The starting design is a nanobody modelled against a bacterial HTH hxlR-type domain-containing protein, which it meets with all three CDR loops and part of its framework.

Target: MLIITMLGDGPRRFNELKRMVNGVSQRMLTLSLRGLERDGLITRTVTPSTPPRVDYELTELGRSLLGTVSALSAWALENQGEIQKARTAFDASVQ

Starting design: QVQLVETGGGLVQAGGSLRLSCATSGFILSDYVNGWYRQAPGKERELVASILLDGDIVYADSVKGRFTISRDNAKNTISLEMNSLKPDDTAVYYCNIHDPGNDRDLNWGQGTQVTVSS

The predicted pose of the binder on its target:
Amino acid sequence: MLIITMLGDGPRRFNELKRMVNGVSQRMLTLSLRGLERDGLITRTVTPSTPPRVDYELTELGRSLLGTVSALSAWALENQGEIQKARTAFDASVQ
Amino acid sequence: QVQLVETGGGLVQAGGSLRLSCATSGFILSDYVNGWYRQAPGKERELVASILLDGDIVYADSVKGRFTISRDNAKNTISLEMNSLKPDDTAVYYCNIHDPGNDRDLNWGQGTQVTVSS
Repeated sequence: MLIITMLGDGPRRFNELKRMVNGVSQRMLTLSLRGLERDGLITRTVTPSTPPRVDYELTELGRSLLGTVSALSAWALENQGEIQKARTAFDASVQ
Repeated sequence: QVQLVETGGGLVQAGGSLRLSCATSGFILSDYVNGWYRQAPGKERELVASILLDGDIVYADSVKGRFTISRDNAKNTISLEMNSLKPDDTAVYYCNIHDPGNDRDLNWGQGTQVTVSS
């Protein structure tokens, strides 16, 4: 749901989203956006310019999810050090 | 190396039909936005038709219902079927491959002239 967070401040073009989601391929981003659109979480607006411009925006439903996704992300960042400690201990124990 | 070669242009009378073809190589068509554009003398290049990353198709209002864009991924070709041609359709037609992730054109074809006489 990283895309949901990135649309929190308003509509984004495809290339903006691609820059914001580090390391994502165009194919993976396209599939993810199509899935979010299918679920009614975002809308896609196509402007027939040269070249065509595609913008993505949260729906009301997508915005209702934004708070939950943002809270989960904040929790993960706040607890990153403890999670890393646990992972390191686990990885050592299964060797 | 991205290569684009347009064919199929020519002189046709109003009401006639033409089929343009764009042979491509050096990349996977479905990874990019594919399009046909045209430029008449003294005018800016304008969109005619485009296939977006998700496969959806966009047409200029002036050609809707008359022109059909298609893509054959196995043959690496982008085609434009033009029906009910009008003198106003006279232009050089270009195919284009656009990378929406980097907002840049990979390449343009050399262009093929379409002339519609009245």

Residues are numbered sequentially along each chain, not by an antibody scheme. The binder's framework and CDR2 cover the target's proline-rich loop, Pro48 to Pro52, while CDR3 reaches target Phe14, Asn15 and Gln26. Binder aspartates pair with target Arg13 and Arg44. Every structure and binding change here is computed, and none has been checked by experiment.

What do Y32I, G101H and N102D do, given that binder Gly101 has a backbone hydrogen bond with target Gln26, which binder Tyr32 and Asn102 only graze?

Prediction: Binding is much weaker than for the starting design. The mutant has no reliable pose, so contacts cannot explain the loss.

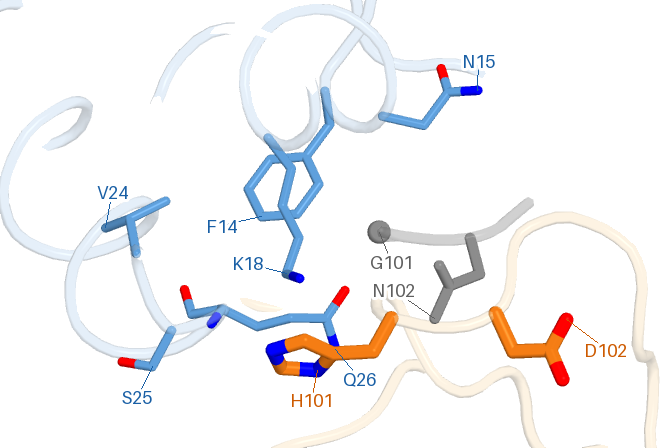
G101H and N102D overlaid near target Asn15 and Gln26, with old side chains gray, new ones orange and target residues blue. Throughout, dashed lines are the polar contacts of just the one model drawn; a bond that most other predictions lack is treated as absent in the text.

Binder His98 rests on target Pro51, Pro100 on target Phe14 and Gln26, and Gly101 bonds to that glutamine. What follows from H98G, P100V and G101L?

Prediction: Affinity falls sharply, and the binder's placement is uncertain. Removing two rings may cost CDR3 both contact and shape.

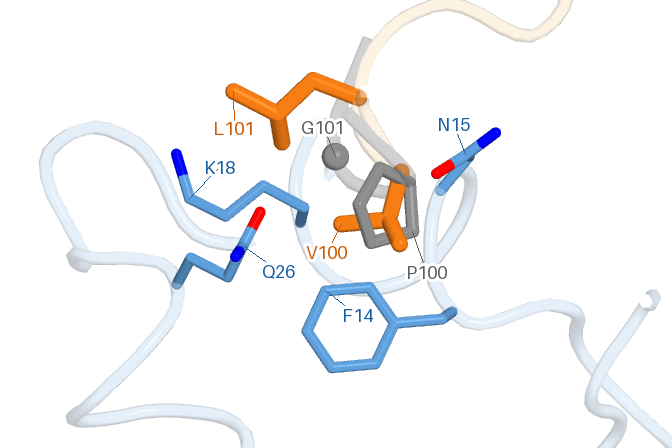
P100V and G101L beside target Phe14 and Gln26.

How do S50N, L53V and D56N fare, where the original binder residues meet target Pro52, Phe14 and Arg44, respectively?

Prediction: They are strongly deleterious, leaving no dependable pose. Asparagine cannot keep the salt bridge to target Arg44, which may contribute.

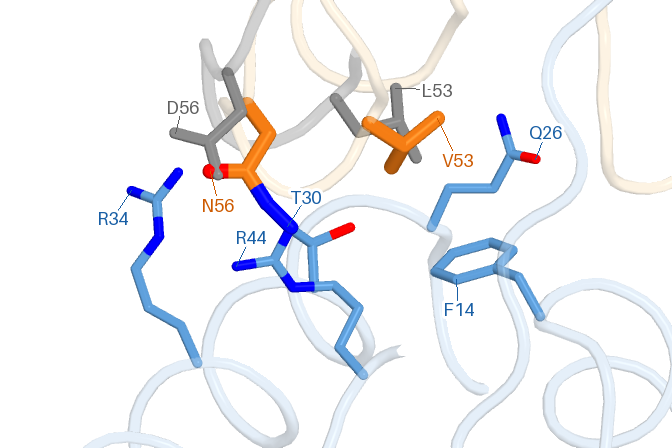
L53V and D56N with target Phe14 and Arg44.

Binder Ser50 and His98 lie against target prolines, and Asp103 pairs with target Arg13. What happens with S50M, H98I and D103E?

Prediction: The mutant binds far worse and finds no clear position. The acidic charge survives, so altered size and shape are plausible causes.

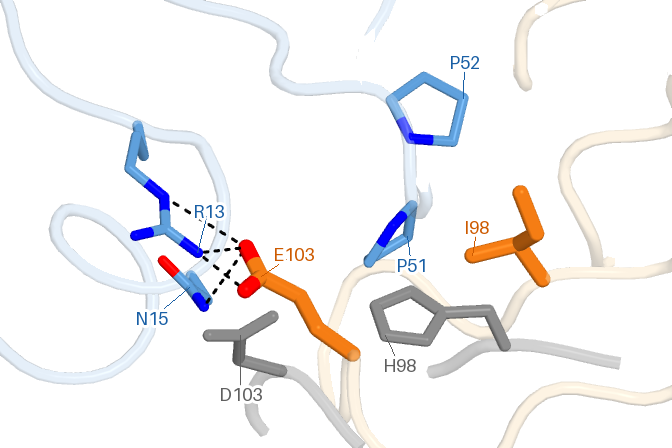
D103E and H98I near target Arg13 and Pro51.

What if L52P, H98S and D103A replace binder residues touching target Val46, Pro51 and Arg13, respectively?

Prediction: Affinity drops steeply, with no trustworthy complex. Proline may distort CDR2, and alanine cannot form a salt bridge.

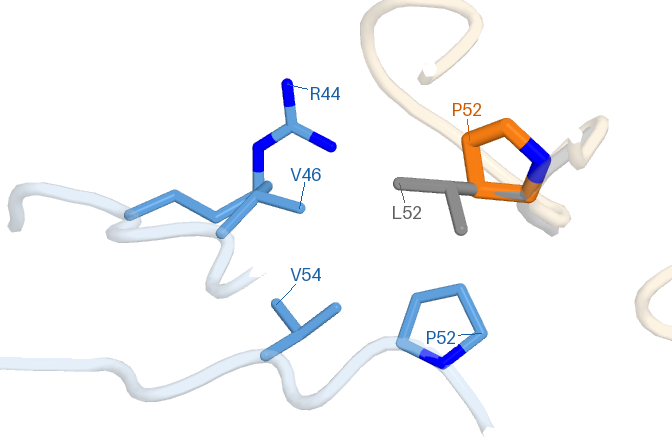
L52P overlaid beside target Val46 and Pro52.

Binder Leu52 covers target Val46 and Pro52, Asp56 pairs with target Arg44, and Gly101 bonds to target Gln26. What comes of L52A, D56S and G101P?

Prediction: Binding is far weaker and the pose unresolved. Lost nonpolar surface, lost charge or a constrained backbone could each be responsible.

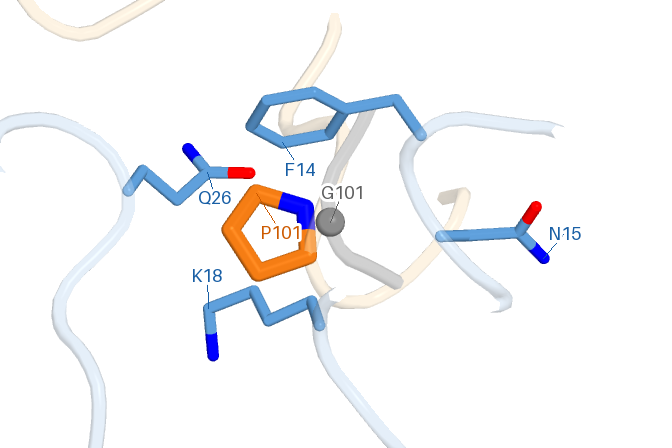
G101P overlaid near target Asn15 and Gln26.

How do L52M, D56E and G101S compare, replacing those same binder contacts with target Val46, Arg44 and Gln26?

Prediction: This mutant binds worse than the best design so far, again without a settled pose. Keeping a hydrophobic side chain and an acid may explain the milder loss.

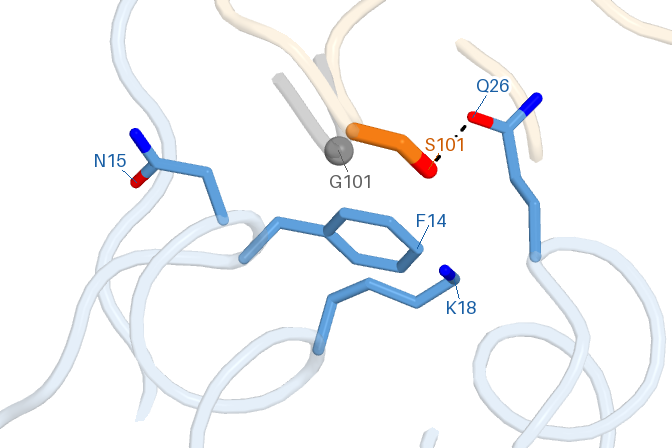
G101S beside target Asn15 and Gln26.

Binder Ser50 touches target Pro52, while Asp99 and Gly101 hydrogen-bond to target Gln26. What is the effect of S50Y, D99T and G101T?

Prediction: The set is highly deleterious. No credible arrangement emerges, though tyrosine may be too bulky beside the target loop.

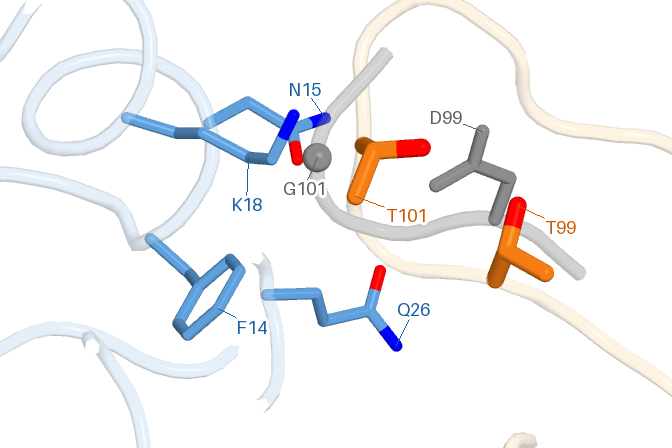
G101T and D99T with target Asn15 and Gln26.

Binder Leu53 and Pro100 both contact target Phe14, and Asp103 pairs with target Arg13. Where do L53F, P100L and D103E take affinity?

Prediction: It falls a long way, and the geometry is uncertain. Two larger side chains might crowd the target phenylalanine.

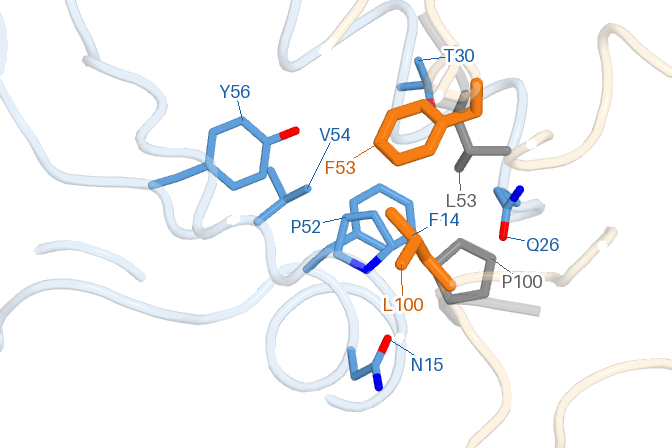
L53F and P100L around target Phe14 and Gln26.

What about H98V, P100S and G101T, where the binder's CDR3 meets target Pro51, Phe14 and Gln26?

Prediction: The mutant binds much worse. It cannot be placed reliably, so the structural cause stays open.

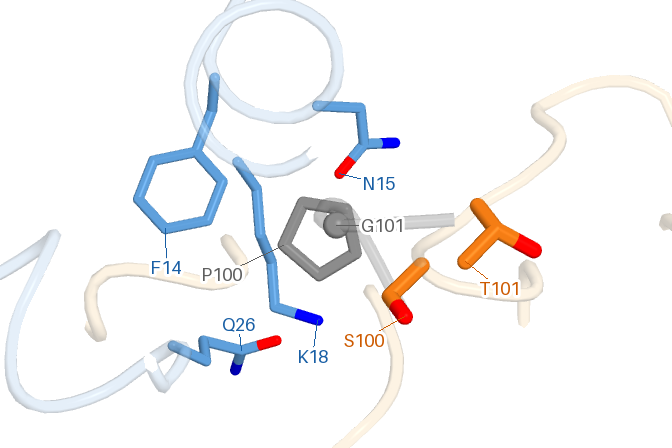
P100S and G101T near target Phe14 and Gln26.

Binder Asp54 forms a salt bridge with target Arg44, Val58 touches target Val46 and Pro48, and His98 meets target Pro51. How do D54N, V58Y and H98I fare?

Prediction: Binding weakens greatly, with no convincing pose. Neutralizing an arginine's partner is one possible reason.

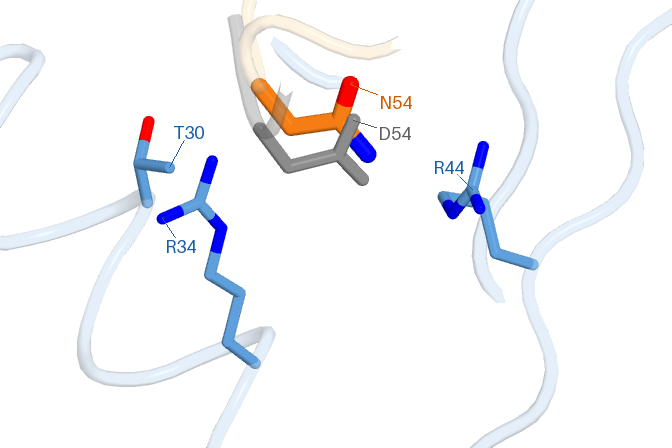
D54N beside target Arg34 and Arg44.

Binder Ile28 has no steady contact, Asp31 has a backbone hydrogen bond with target Gln26, and Asp54 pairs with target Arg44. What do I28L, D31N and D54E do?

Prediction: Affinity rises, and this becomes the best design so far. Binder Leu28 still lacks a steady contact, and Asn31 keeps the backbone bond. Binder Glu54 retains the salt bridge and now lies against target Arg34 and Arg44, although it nears the like-charged target Glu37. Its longer reach may help, but no replacement is tested alone.

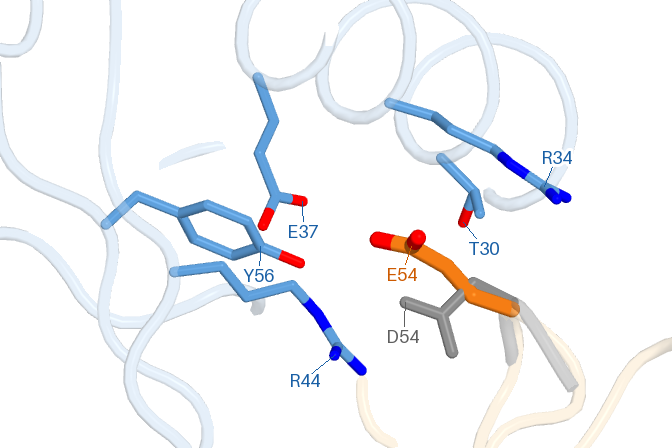
D54E among target Arg34, Glu37 and Arg44.

In this design, binder Asn31 bonds to target Gln26, Ser50 touches target Pro52, and Tyr59 skims target Pro48. What follows from N31L, S50G and Y59G?

Prediction: The combination is strongly deleterious. Binder Leu31 keeps the backbone bond, but Gly50 loses target Pro52 and Tyr37 loses target Pro51. Despite gains elsewhere, the two glycines may loosen the surface holding the target loop.

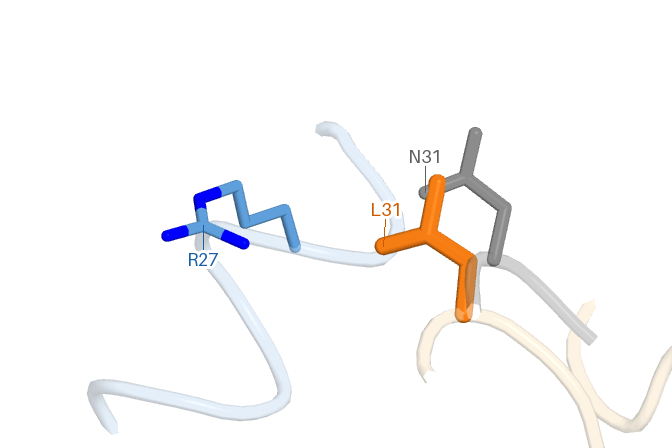
N31L near target Arg27.

Binder Asp99 and Gly101 hydrogen-bond to target Gln26, while Pro100 rests on target Phe14 and Gln26. What happens with D99H, P100E and G101D?

Prediction: Binding is stronger, and all three replacements are carried forward. Binder His99 only brushes target Asn15, but Glu100 lies along target Arg13, Phe14 and Asn15, with hydrogen bonds involving backbone at each. Binder Asp101 gains a salt bridge to target Arg19. Target Gln26 now has backbone hydrogen bonds with binder Ser30 and Leu53 in place of its earlier partners. The acids probably suit this patch because carboxylates complement both arginines and backbone NH groups, though their separate contributions are unknown.

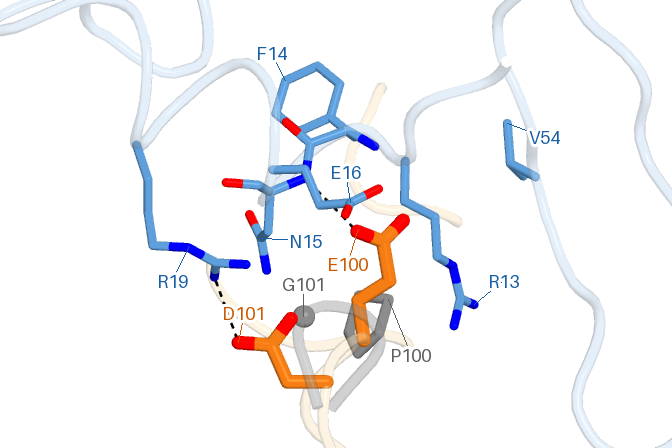
P100E and G101D, old binder overlaid, with target Arg13, Phe14, Asn15 and Arg19.

Binder Val33 grazes target Pro52, Leu53 contacts target Phe14 and Gln26, and Leu106 rests on target Pro51. How do V33M, L53I and L106V change binding?

Prediction: The mutant binds far worse than the best design so far. Binder Met33 gains contact with target Pro52 and Ile53 keeps its partners, but Val106 and Tyr37 lose target Pro51, and Leu47 loses target Pro48 and Thr50. A poorer grip on this loop probably outweighs the gains.

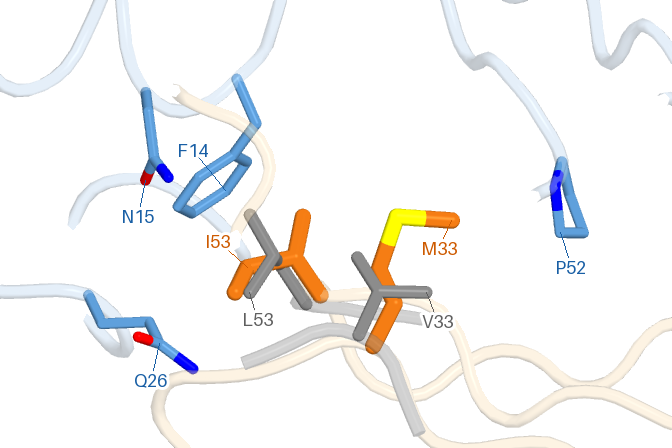
L53I and V33M with target Phe14 and Pro52.

Binder Ser30 bonds to target Gln26, Glu54 has polar contacts with target Arg44 and Tyr56, and Val58 now just brushes target Val46 and Pro48. What comes of S30D, E54I and V58L?

Prediction: Affinity falls sharply. Binder Asp30 keeps the backbone bond and Leu58 adds nonpolar contact, but Ile54 forfeits the salt bridge and the bond to target Tyr56. Binder Leu47 and Ser50 also lose loop contacts, and either set of losses could matter.

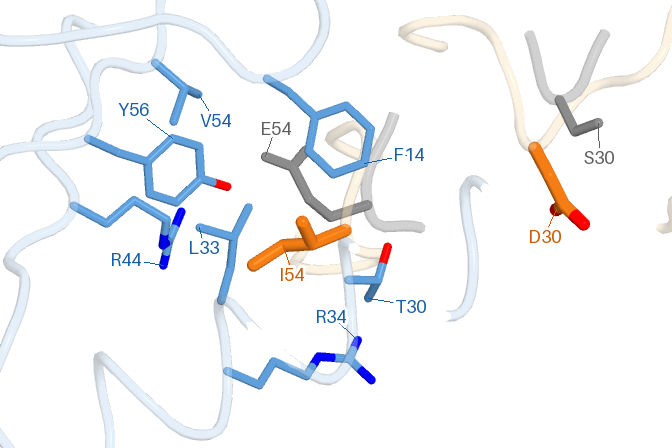
E54I and S30D, with target Arg34, Arg44 and Tyr56.

What do E54G, E100L and L106Q do, replacing binder residues that engage target Arg44, the Arg13 to Asn15 stretch and Pro51, respectively?

Prediction: They are severely deleterious, and no pose is dependable. Removing two acids and making a nonpolar contact polar may undermine three anchors at once.

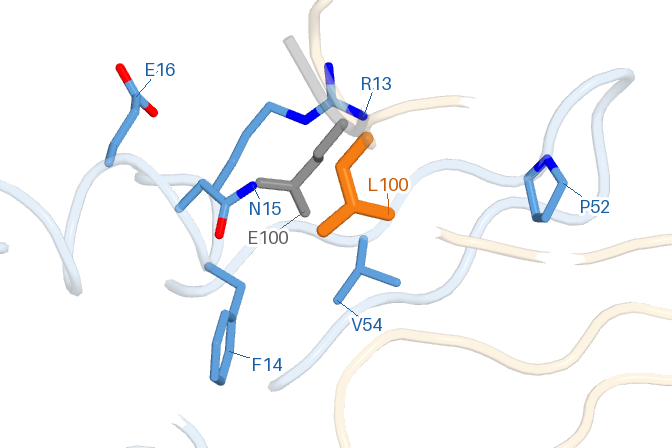
E100L overlaid beside target Arg13, Phe14 and Asn15.

Binder Ser30 bonds to target Gln26, Glu100 to the backbone of target Phe14 and Asn15, and Asp101 pairs with target Arg19. What is the effect of S30I, E100S and D101E?

Prediction: Binding is much weaker, with the placement unclear. Serine may be too short to reproduce the glutamate's hydrogen bonds.

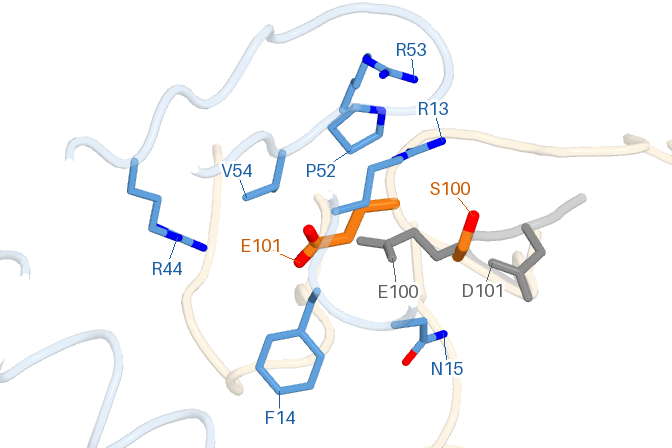
E100S and D101E overlaid near target Arg13, Phe14 and Asn15.

Binder Leu53 meets target Phe14, Val58 skims target Val46 and Pro48, and Leu106 touches target Pro51. How do L53N, V58D and L106N fare?

Prediction: Affinity drops greatly, and no reliable complex results. Polar side chains are probably poor partners for these nonpolar surfaces.

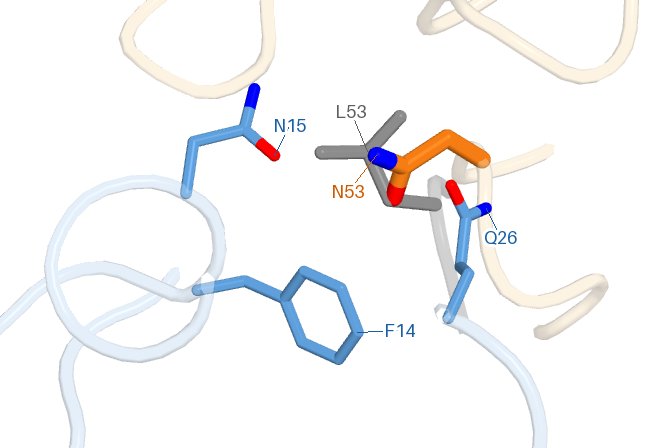
L53N overlaid near target Phe14 and Gln26.

The best design overall carries I28L, D31N, D54E, D99H, P100E and G101D. It is predicted to bind far better than the start, with moderate confidence in its modelled interface.

Final design: QVQLVETGGGLVQAGGSLRLSCATSGFLLSNYVNGWYRQAPGKERELVASILLEGDIVYADSVKGRFTISRDNAKNTISLEMNSLKPDDTAVYYCNIHHEDNDRDLNWGQGTQVTVSS

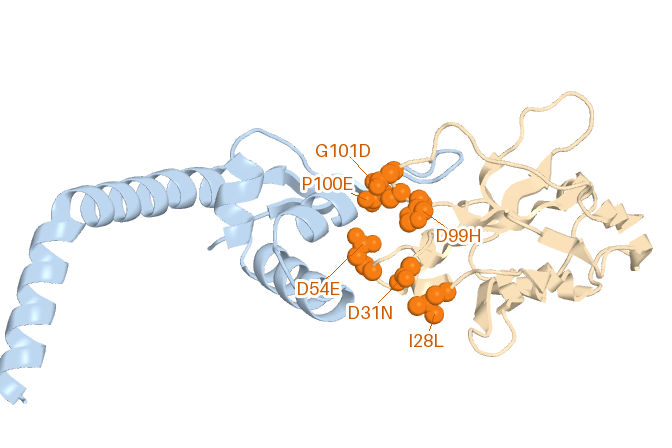
The final complex, target pale blue and binder pale orange, with side chains that differ from the start as orange spheres.

The predictions favor a binder that offers acids to this target's arginines. Binder Glu54 and Asp56 pair with target Arg44, Asp101 with target Arg19, and Asp103 with target Arg13. Glutamate appears to suit binder positions 54 and 100, where it reaches target Tyr56 and the backbone of target Phe14 and Asn15, respectively. Target Gln26 can be served by backbone hydrogen bonds.

They also favor a close, largely nonpolar fit around the target's proline-rich loop, supplied by binder Tyr37, Leu47, a small Ser50, Leu52, His98 and Leu106, with Leu53 against target Phe14. Because replacements always come in groups, these preferences are inferences. The predictions argue against removing the acids that face arginines, shortening the contacting leucines or making them polar, resizing binder Ser50, and adding contacts elsewhere at the expense of the hold on the target loop.